# Side-chain edits in a minibinder against a bacterial thioredoxin

Target, a bacterial thiol reductase thioredoxin: MSNEYTSAEPSRADIDATRGLMVLEFGDAYCSICAAARPAIETAMRTRPEVKHLKIADGRGRPLGRSFGIKLWPTLVFLQDGREVTRLVRPMDDQPIAMALQSLRADVAPA

Starting minibinder, 76 residues: MKFKKLSKKEKRKALKKIFNHELKHGPPYYDEDDEDYLSDEEIKKEFKFYLRVMKKMFNSPGGDDYFNYYYYYSNQ

Computed backbone of the complex, before any changes:
Amino acid sequence: MSNEYTSAEPSRADIDATRGLMVLEFGDAYCSICAAARPAIETAMRTRPEVKHLKIADGRGRPLGRSFGIKLWPTLVFLQDGREVTRLVRPMDDQPIAMALQSLRADVAPA
Amino acid sequence: MKFKKLSKKEKRKALKKIFNHELKHGPPYYDEDDEDYLSDEEIKKEFKFYLRVMKKMFNSPGGDDYFNYYYYYSNQ
Repeated sequence: MSNEYTSAEPSRADIDATRGLMVLEFGDAYCSICAAARPAIETAMRTRPEVKHLKIADGRGRPLGRSFGIKLWPTLVFLQDGREVTRLVRPMDDQPIAMALQSLRADVAPA
Repeated sequence: MKFKKLSKKEKRKALKKIFNHELKHGPPYYDEDDEDYLSDEEIKKEFKFYLRVMKKMFNSPGGDDYFNYYYYYSNQ
């Protein structure tokens, strides 16, 4: 939805209680590698629009990134019903991201 | 400023300046409090990766705008 990394992060407890499919993207607006990865991330995320995509501003002392042990940006954490299935660190191509999305439940409900 | 018009030496210098700024103020590279801070060799490896990725982006169409944004930020 938003191209901005939000500073108003959900709590870890809120994330753990989430139902459905989600990708958390940790990064920062001033992260040049994050900008370089953006086209691949956007291309891959368009293939699964039902997966909620949250862009979380990360940094020293920020609790959500610390709780996930984020060390490098961007990092994508792939969640199913609040549980981490896999993660990708600094993905530069859309294929690895699309493959990680395929590891999530194929939850395509009829209209 | 035009990244494509910089000499090879100027490009490397500019990219090193941005890299060092982001290393200091960016992601928590193995939080110093955890004693997992990057070694000199790991920093060299990270810079080689950085050079490859950012040269590609800054030399691409629209790359000068990205370069100017991050280069300006590195002077803050």

The site centred on target loop residues A29, Y30 and C31 and the adjoining helical residues S32, I33, A35 and A36. Other target loops contributed R60, K71, L72, W73, R90 and M92. The binder approached with three helices and the long loop between helices 1 and 2.

No assay was performed, and all structures and effects on binding were predicted by a model. A script chose the edits, and each design was compared with its parent sequence, the best obtained up to that point.

## The long loop and helix 3

The first design changed Y to D at position 30 of the binder, a loop residue with no stable target contact. Predicted binding was essentially unchanged, and the parent sequence was kept. The aspartate only grazed target R60 and R66, probably too loosely to profit from their positive charge.

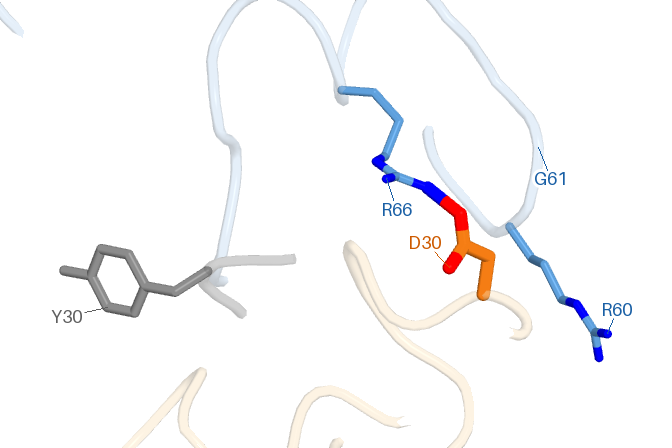
Y to D at binder position 30, with the old side chain in gray, the new in orange, and target R60, G61 and R66 in blue. Only one of the repeated predictions is pictured each time, with dashes for its possible hydrogen bonds; the discussion ignores those that don't recur across predictions.

Y to F at position 30 was combined with D to A at position 31, whose aspartate formed a salt bridge with target R60. Predicted affinity stayed about the same, and neither edit was retained. Neither new residue engaged the target, suggesting that the bridge contributed little, as is common for exposed ion pairs.

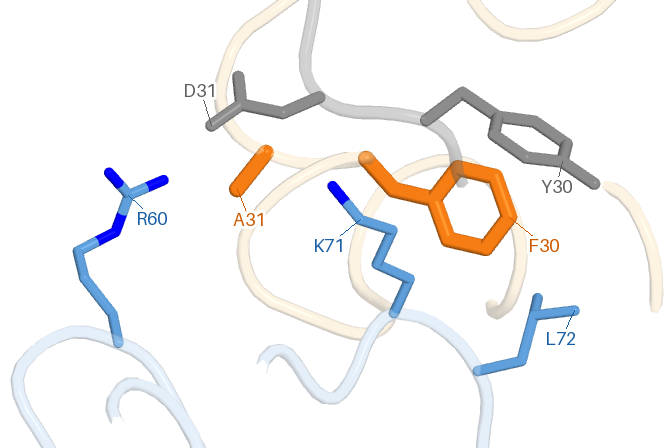
Y to F at position 30 and D to A at position 31, with target R60, K71 and L72.

In helix 3, Y to N at position 69 replaced a ring that lay against target Y30. The design was a comparable predicted binder and was not adopted. Asparagine made no lasting contact, but binder Y70 and Y73 may have covered the target ring adequately.

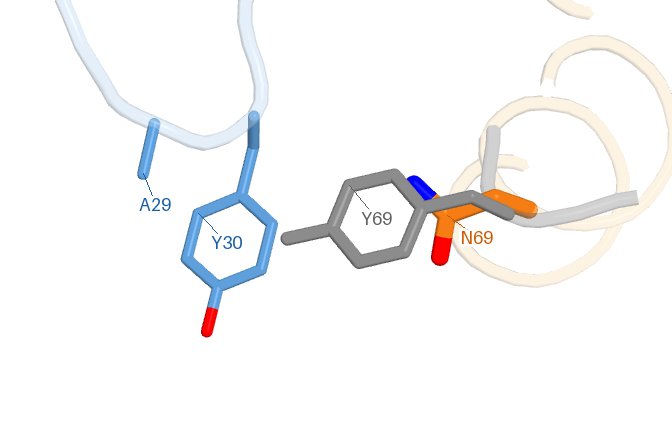
Y to N at position 69, with target A29 and Y30.

P to Y at position 28, where proline rested on target R66, accompanied S to V at position 74, which had no regular partner. Predicted affinity was lower, and both edits were discarded. Binder Y28 and P27 now met target K71, binder Y29 left target L72, and the valine remained free. The rearranged loop may have fitted less well, although neither edit was isolated.

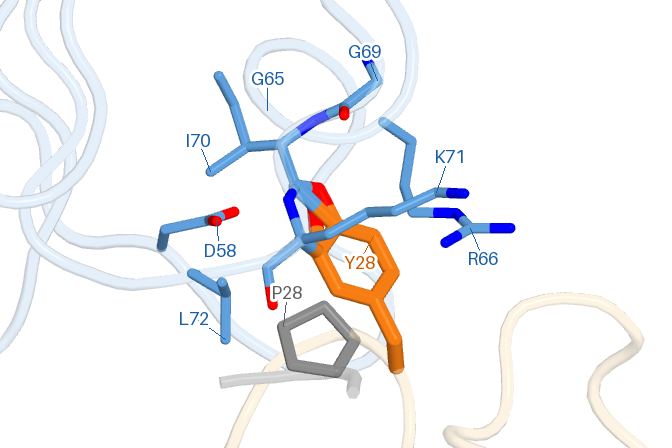
P to Y at position 28, with target residues including R66, K71 and L72.

## The helical face and its flanking loop

In helix 2, M to F at position 57 altered the residue covering target A35 and A36. Predicted binding was improved, and this design became the parent sequence. Phenylalanine kept the same partners, while binder M54 additionally reached target A36. A broad, rigid ring plausibly covered the small alanines better than flexible methionine.

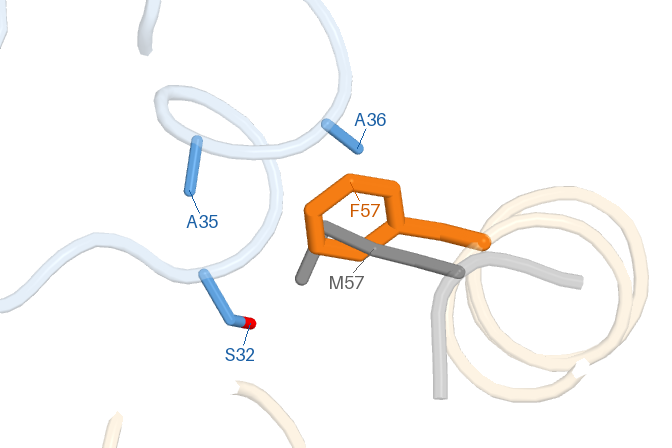
M to F at position 57, with target S32, A35 and A36.

The next design carried P to I at position 28 and Y to W at position 30. In the new parent sequence, the proline had no persistent contact and the tyrosine brushed target R60 and K71. Predicted affinity was similar, and the edits were dropped. Isoleucine only skimmed target K71, and tryptophan target R60, so presumably little extra surface was buried.

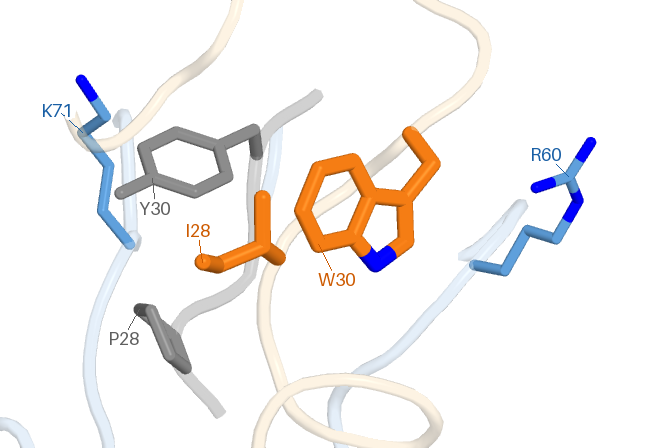
P to I at position 28 and Y to W at position 30, with target R60 and K71.

K to E at position 9, outside the interface, was paired with F to A at position 57, over target A35 and A36. This design was a poorer predicted binder and was rejected. Alanine scarcely reached target A36, although binder F49 gained contact with target M92. Uncovering the alanine patch was the likelier cause, but the charge reversal could have contributed.

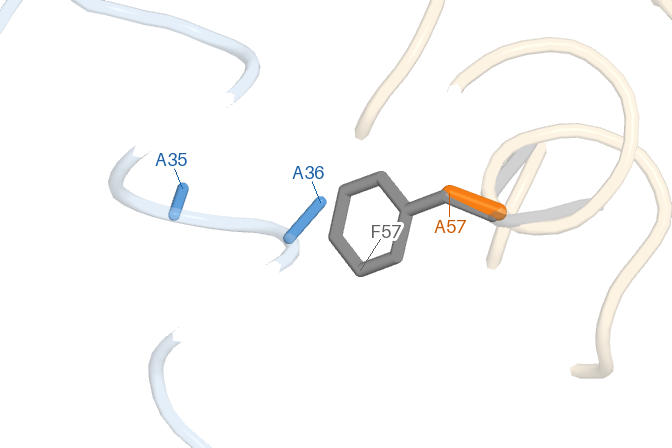
F to A at position 57, with target A35 and A36.

E to W at position 22 came with Y to F at position 69, beside target M1 and Y30. The helix 1 glutamate had contacted target C31 and S32, hydrogen bonding to the serine's backbone and side chain. Predicted binding was reduced, and the parent sequence stood. Tryptophan lay against target I33 instead, and phenylalanine kept only target Y30. Since position 69 had tolerated asparagine, the lost hydrogen bonds were the more probable explanation.

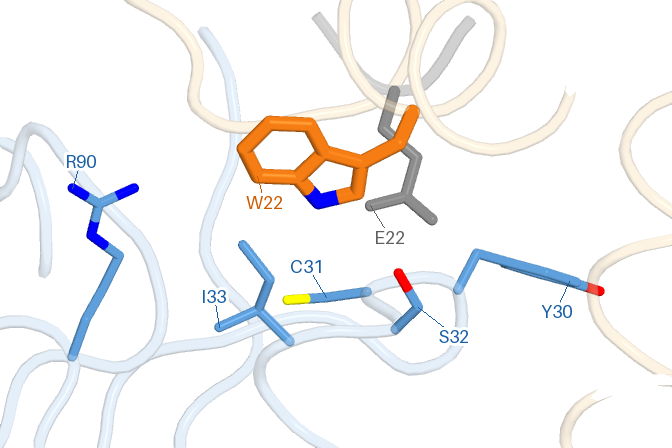
E to W at position 22, with target residues including C31, S32 and I33.

Y to K at position 50 was made alongside F to I at position 57. The tyrosine had hydrogen bonded to target S32 and leaned on I33, while the phenylalanine covered target A35 and A36. Predicted affinity was much lower, and neither edit was kept. Lysine still touched target I33 but brought positive charge near R90, isoleucine retained only target A36, and binder M54 lost target I33 and A36. Repulsion and looser packing may both have mattered.

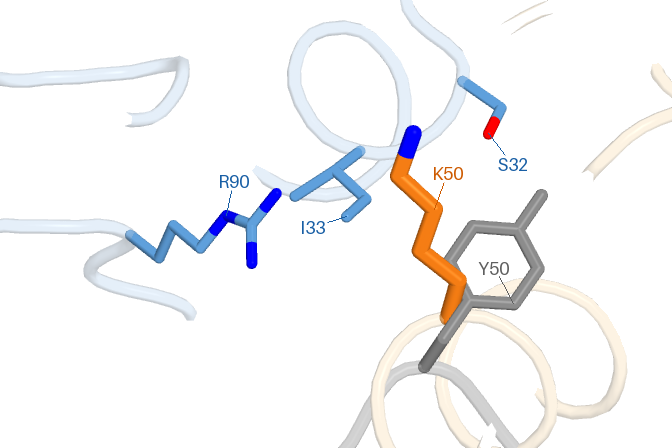
Y to K at position 50, with target S32, I33 and R90.

Another design joined Y to W at position 29, which lightly touched target R66, I70 and K71, with F to Q at position 49, which sat against target I33 and R90. By the model, it was about as likely to bind, and it was set aside. Tryptophan met target L72, glutamine hydrogen bonded to the target R90 backbone, and binder V53 reached target I33. These gains may have offset the missing phenyl ring.

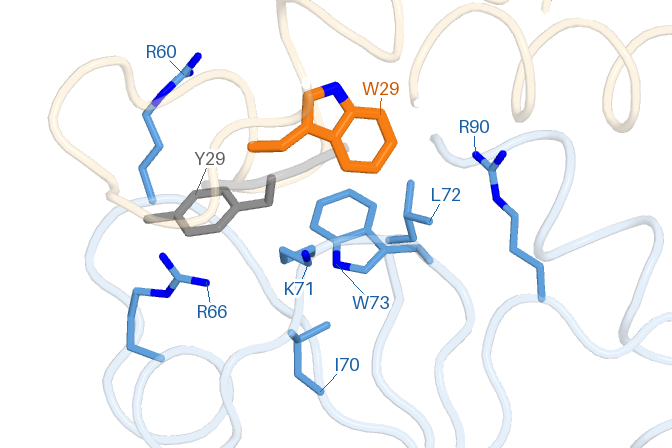
Y to W at position 29, with target residues including R66, I70, K71 and L72.

I to A at position 18 shortened a helix 1 residue in marginal contact with target S32. The result was a far poorer predicted binder, which was discarded. Alanine made no stable contact, binder Y50 lost its hydrogen bond to target S32, and binder M54 left target A36. Direct contact could hardly explain so large an effect, suggesting that isoleucine braced the binder's helices.

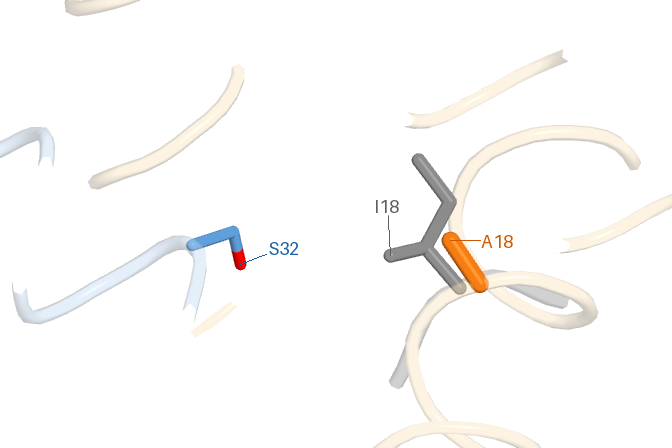
I to A at position 18, with target S32.

Y to D at position 29 removed the ring that skirted target R66, I70 and K71. Predicted binding was largely unchanged, so the parent sequence remained. Aspartate found no regular partner, and binder V53 again met target I33. With tryptophan also tolerated, this position appeared peripheral.

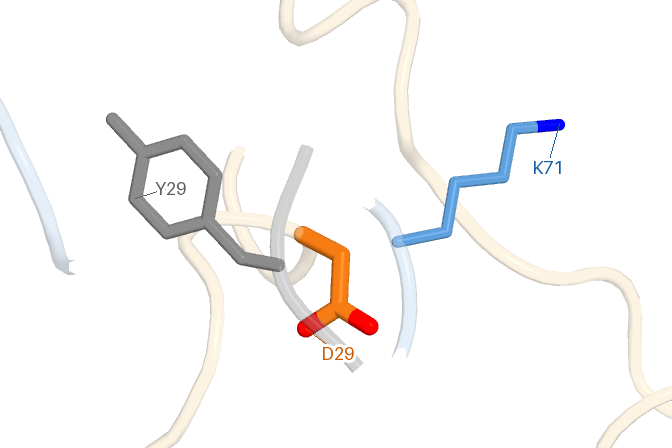
Y to D at position 29, with target K71.

E to W at position 22, the hydrogen-bonding partner of target S32, was next combined with M to E at position 54, which lay across target S32, I33 and A36. By the model, this design was much less likely to bind, and it was rejected. It could not be placed reliably on the target, leaving its contacts unknown. A charge in the largely nonpolar core may have compounded the loss of binder E22.

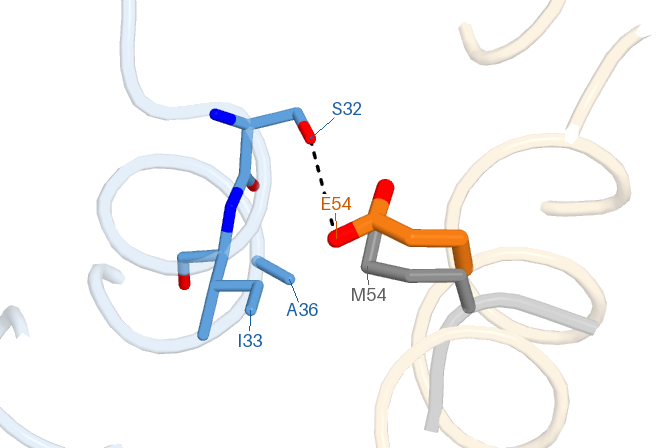
M to E at position 54, with target S32, I33 and A36.

Y to I at position 50 replaced the tyrosine that hydrogen bonded to target S32 and abutted I33. Predicted affinity was lower, and the edit was dropped. Isoleucine preserved only the contact with target I33. Like lysine earlier, it lacked both ring and hydroxyl, either of which could have mattered.

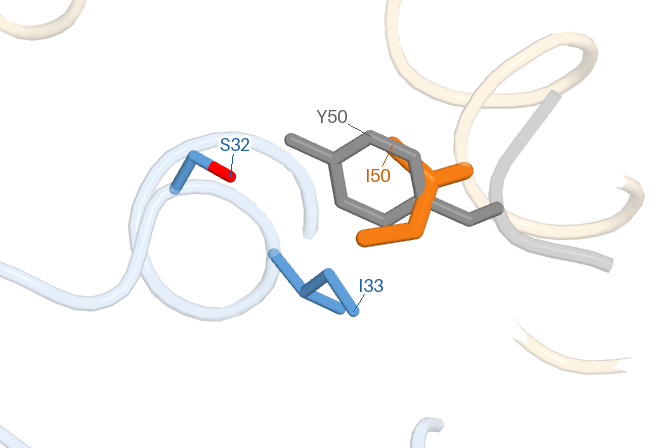
Y to I at position 50, with target S32 and I33.

P to G at position 28, then without a steady partner, was paired with M to L at position 54, over target S32, I33 and A36. The design was a better predicted binder and became the parent sequence. Glycine grazed target K71, leucine held target S32 and I33, and binder V53 gained target I33. Binder Y50 lost its hydrogen bond to target S32, which therefore seemed dispensable. Leucine may have fitted more snugly, or glycine may have relaxed the loop; their effects were not separated.

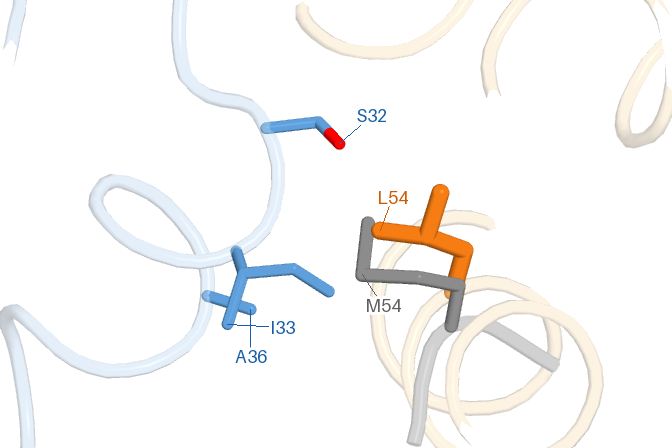
M to L at position 54, with target S32, I33 and A36.

## Around target Y30 and W73

L to F at position 38, a loop residue without stable contact, accompanied Y to F at position 70. That tyrosine lay against target Y30, C31, S32 and A35 and hydrogen bonded to the backbone of target A29 and C31. Predicted affinity was higher, and both edits were carried forward. Binder F70 kept the packing without the hydrogen bonds, while binder F38 just reached target L72. The hydroxyl may not have repaid the cost of shedding water, although position 38 could also have been responsible.

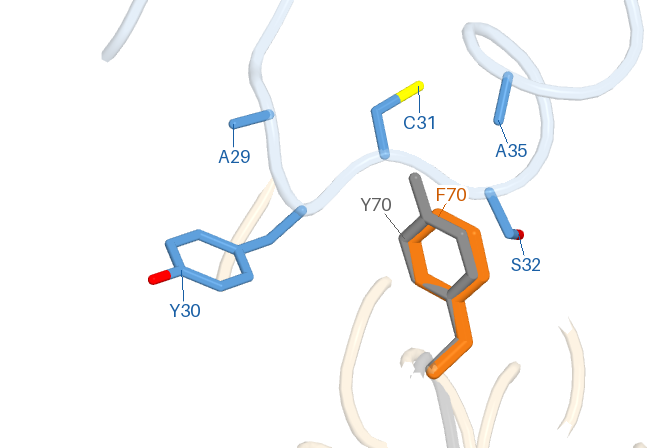
Y to F at position 70, with target A29, Y30, C31, S32 and A35.

P to S at position 27 replaced a proline nestled against target K71, L72 and W73. Predicted binding was reduced, and the edit was not retained. Serine only brushed target W73. Binder D36 lost a salt bridge with target K71 and binder V53 left target I33, although binder Y50 regained its bond to target S32. Proline probably supplied both nonpolar surface and loop rigidity.

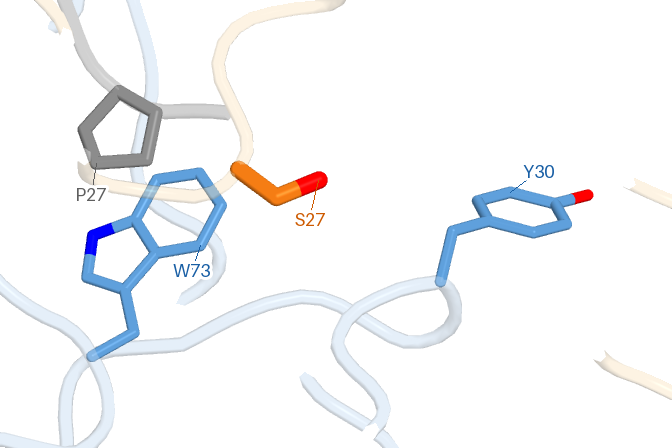
P to S at position 27, with target Y30 and W73.

## The whole interface

The best design carried P to G at position 28, L to F at position 38, M to L at position 54, M to F at position 57 and Y to F at position 70. It was a far better predicted binder than the starting sequence, with a confidently modelled interface.

Final sequence: MKFKKLSKKEKRKALKKIFNHELKHGPGYYDEDDEDYFSDEEIKKEFKFYLRVLKKFFNSPGGDDYFNYFYYYSNQ

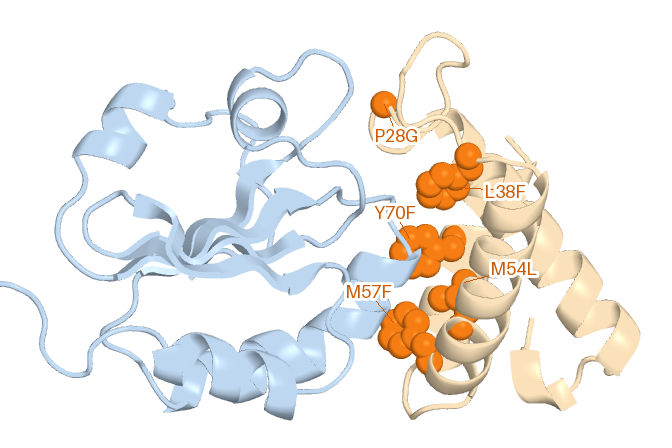
The final complex, with the target in pale blue, the binder in pale orange and the side chains that differ from the start as orange spheres.

Overall, the predictions favored nonpolar and aromatic cover over target Y30 to A36. In the binder, this meant phenylalanine at position 57, tyrosine at 50 and, on the evidence of paired edits, leucine at 54 and phenylalanine at 70. They also favored glutamate at 22 to hydrogen bond with target S32, proline at 27 against target K71 to W73, and isoleucine at 18, probably as internal support. Binder positions 29, 30, 31, 49 and 69 tolerated the substitutions tried. The predictions argued against small side chains at 18 or 57 and against losing the rings at 27 or 50. Paired edits, less conclusively, also disfavored tryptophan at 22, tyrosine at 28, positive charge near target R90 and negative charge at binder position 54.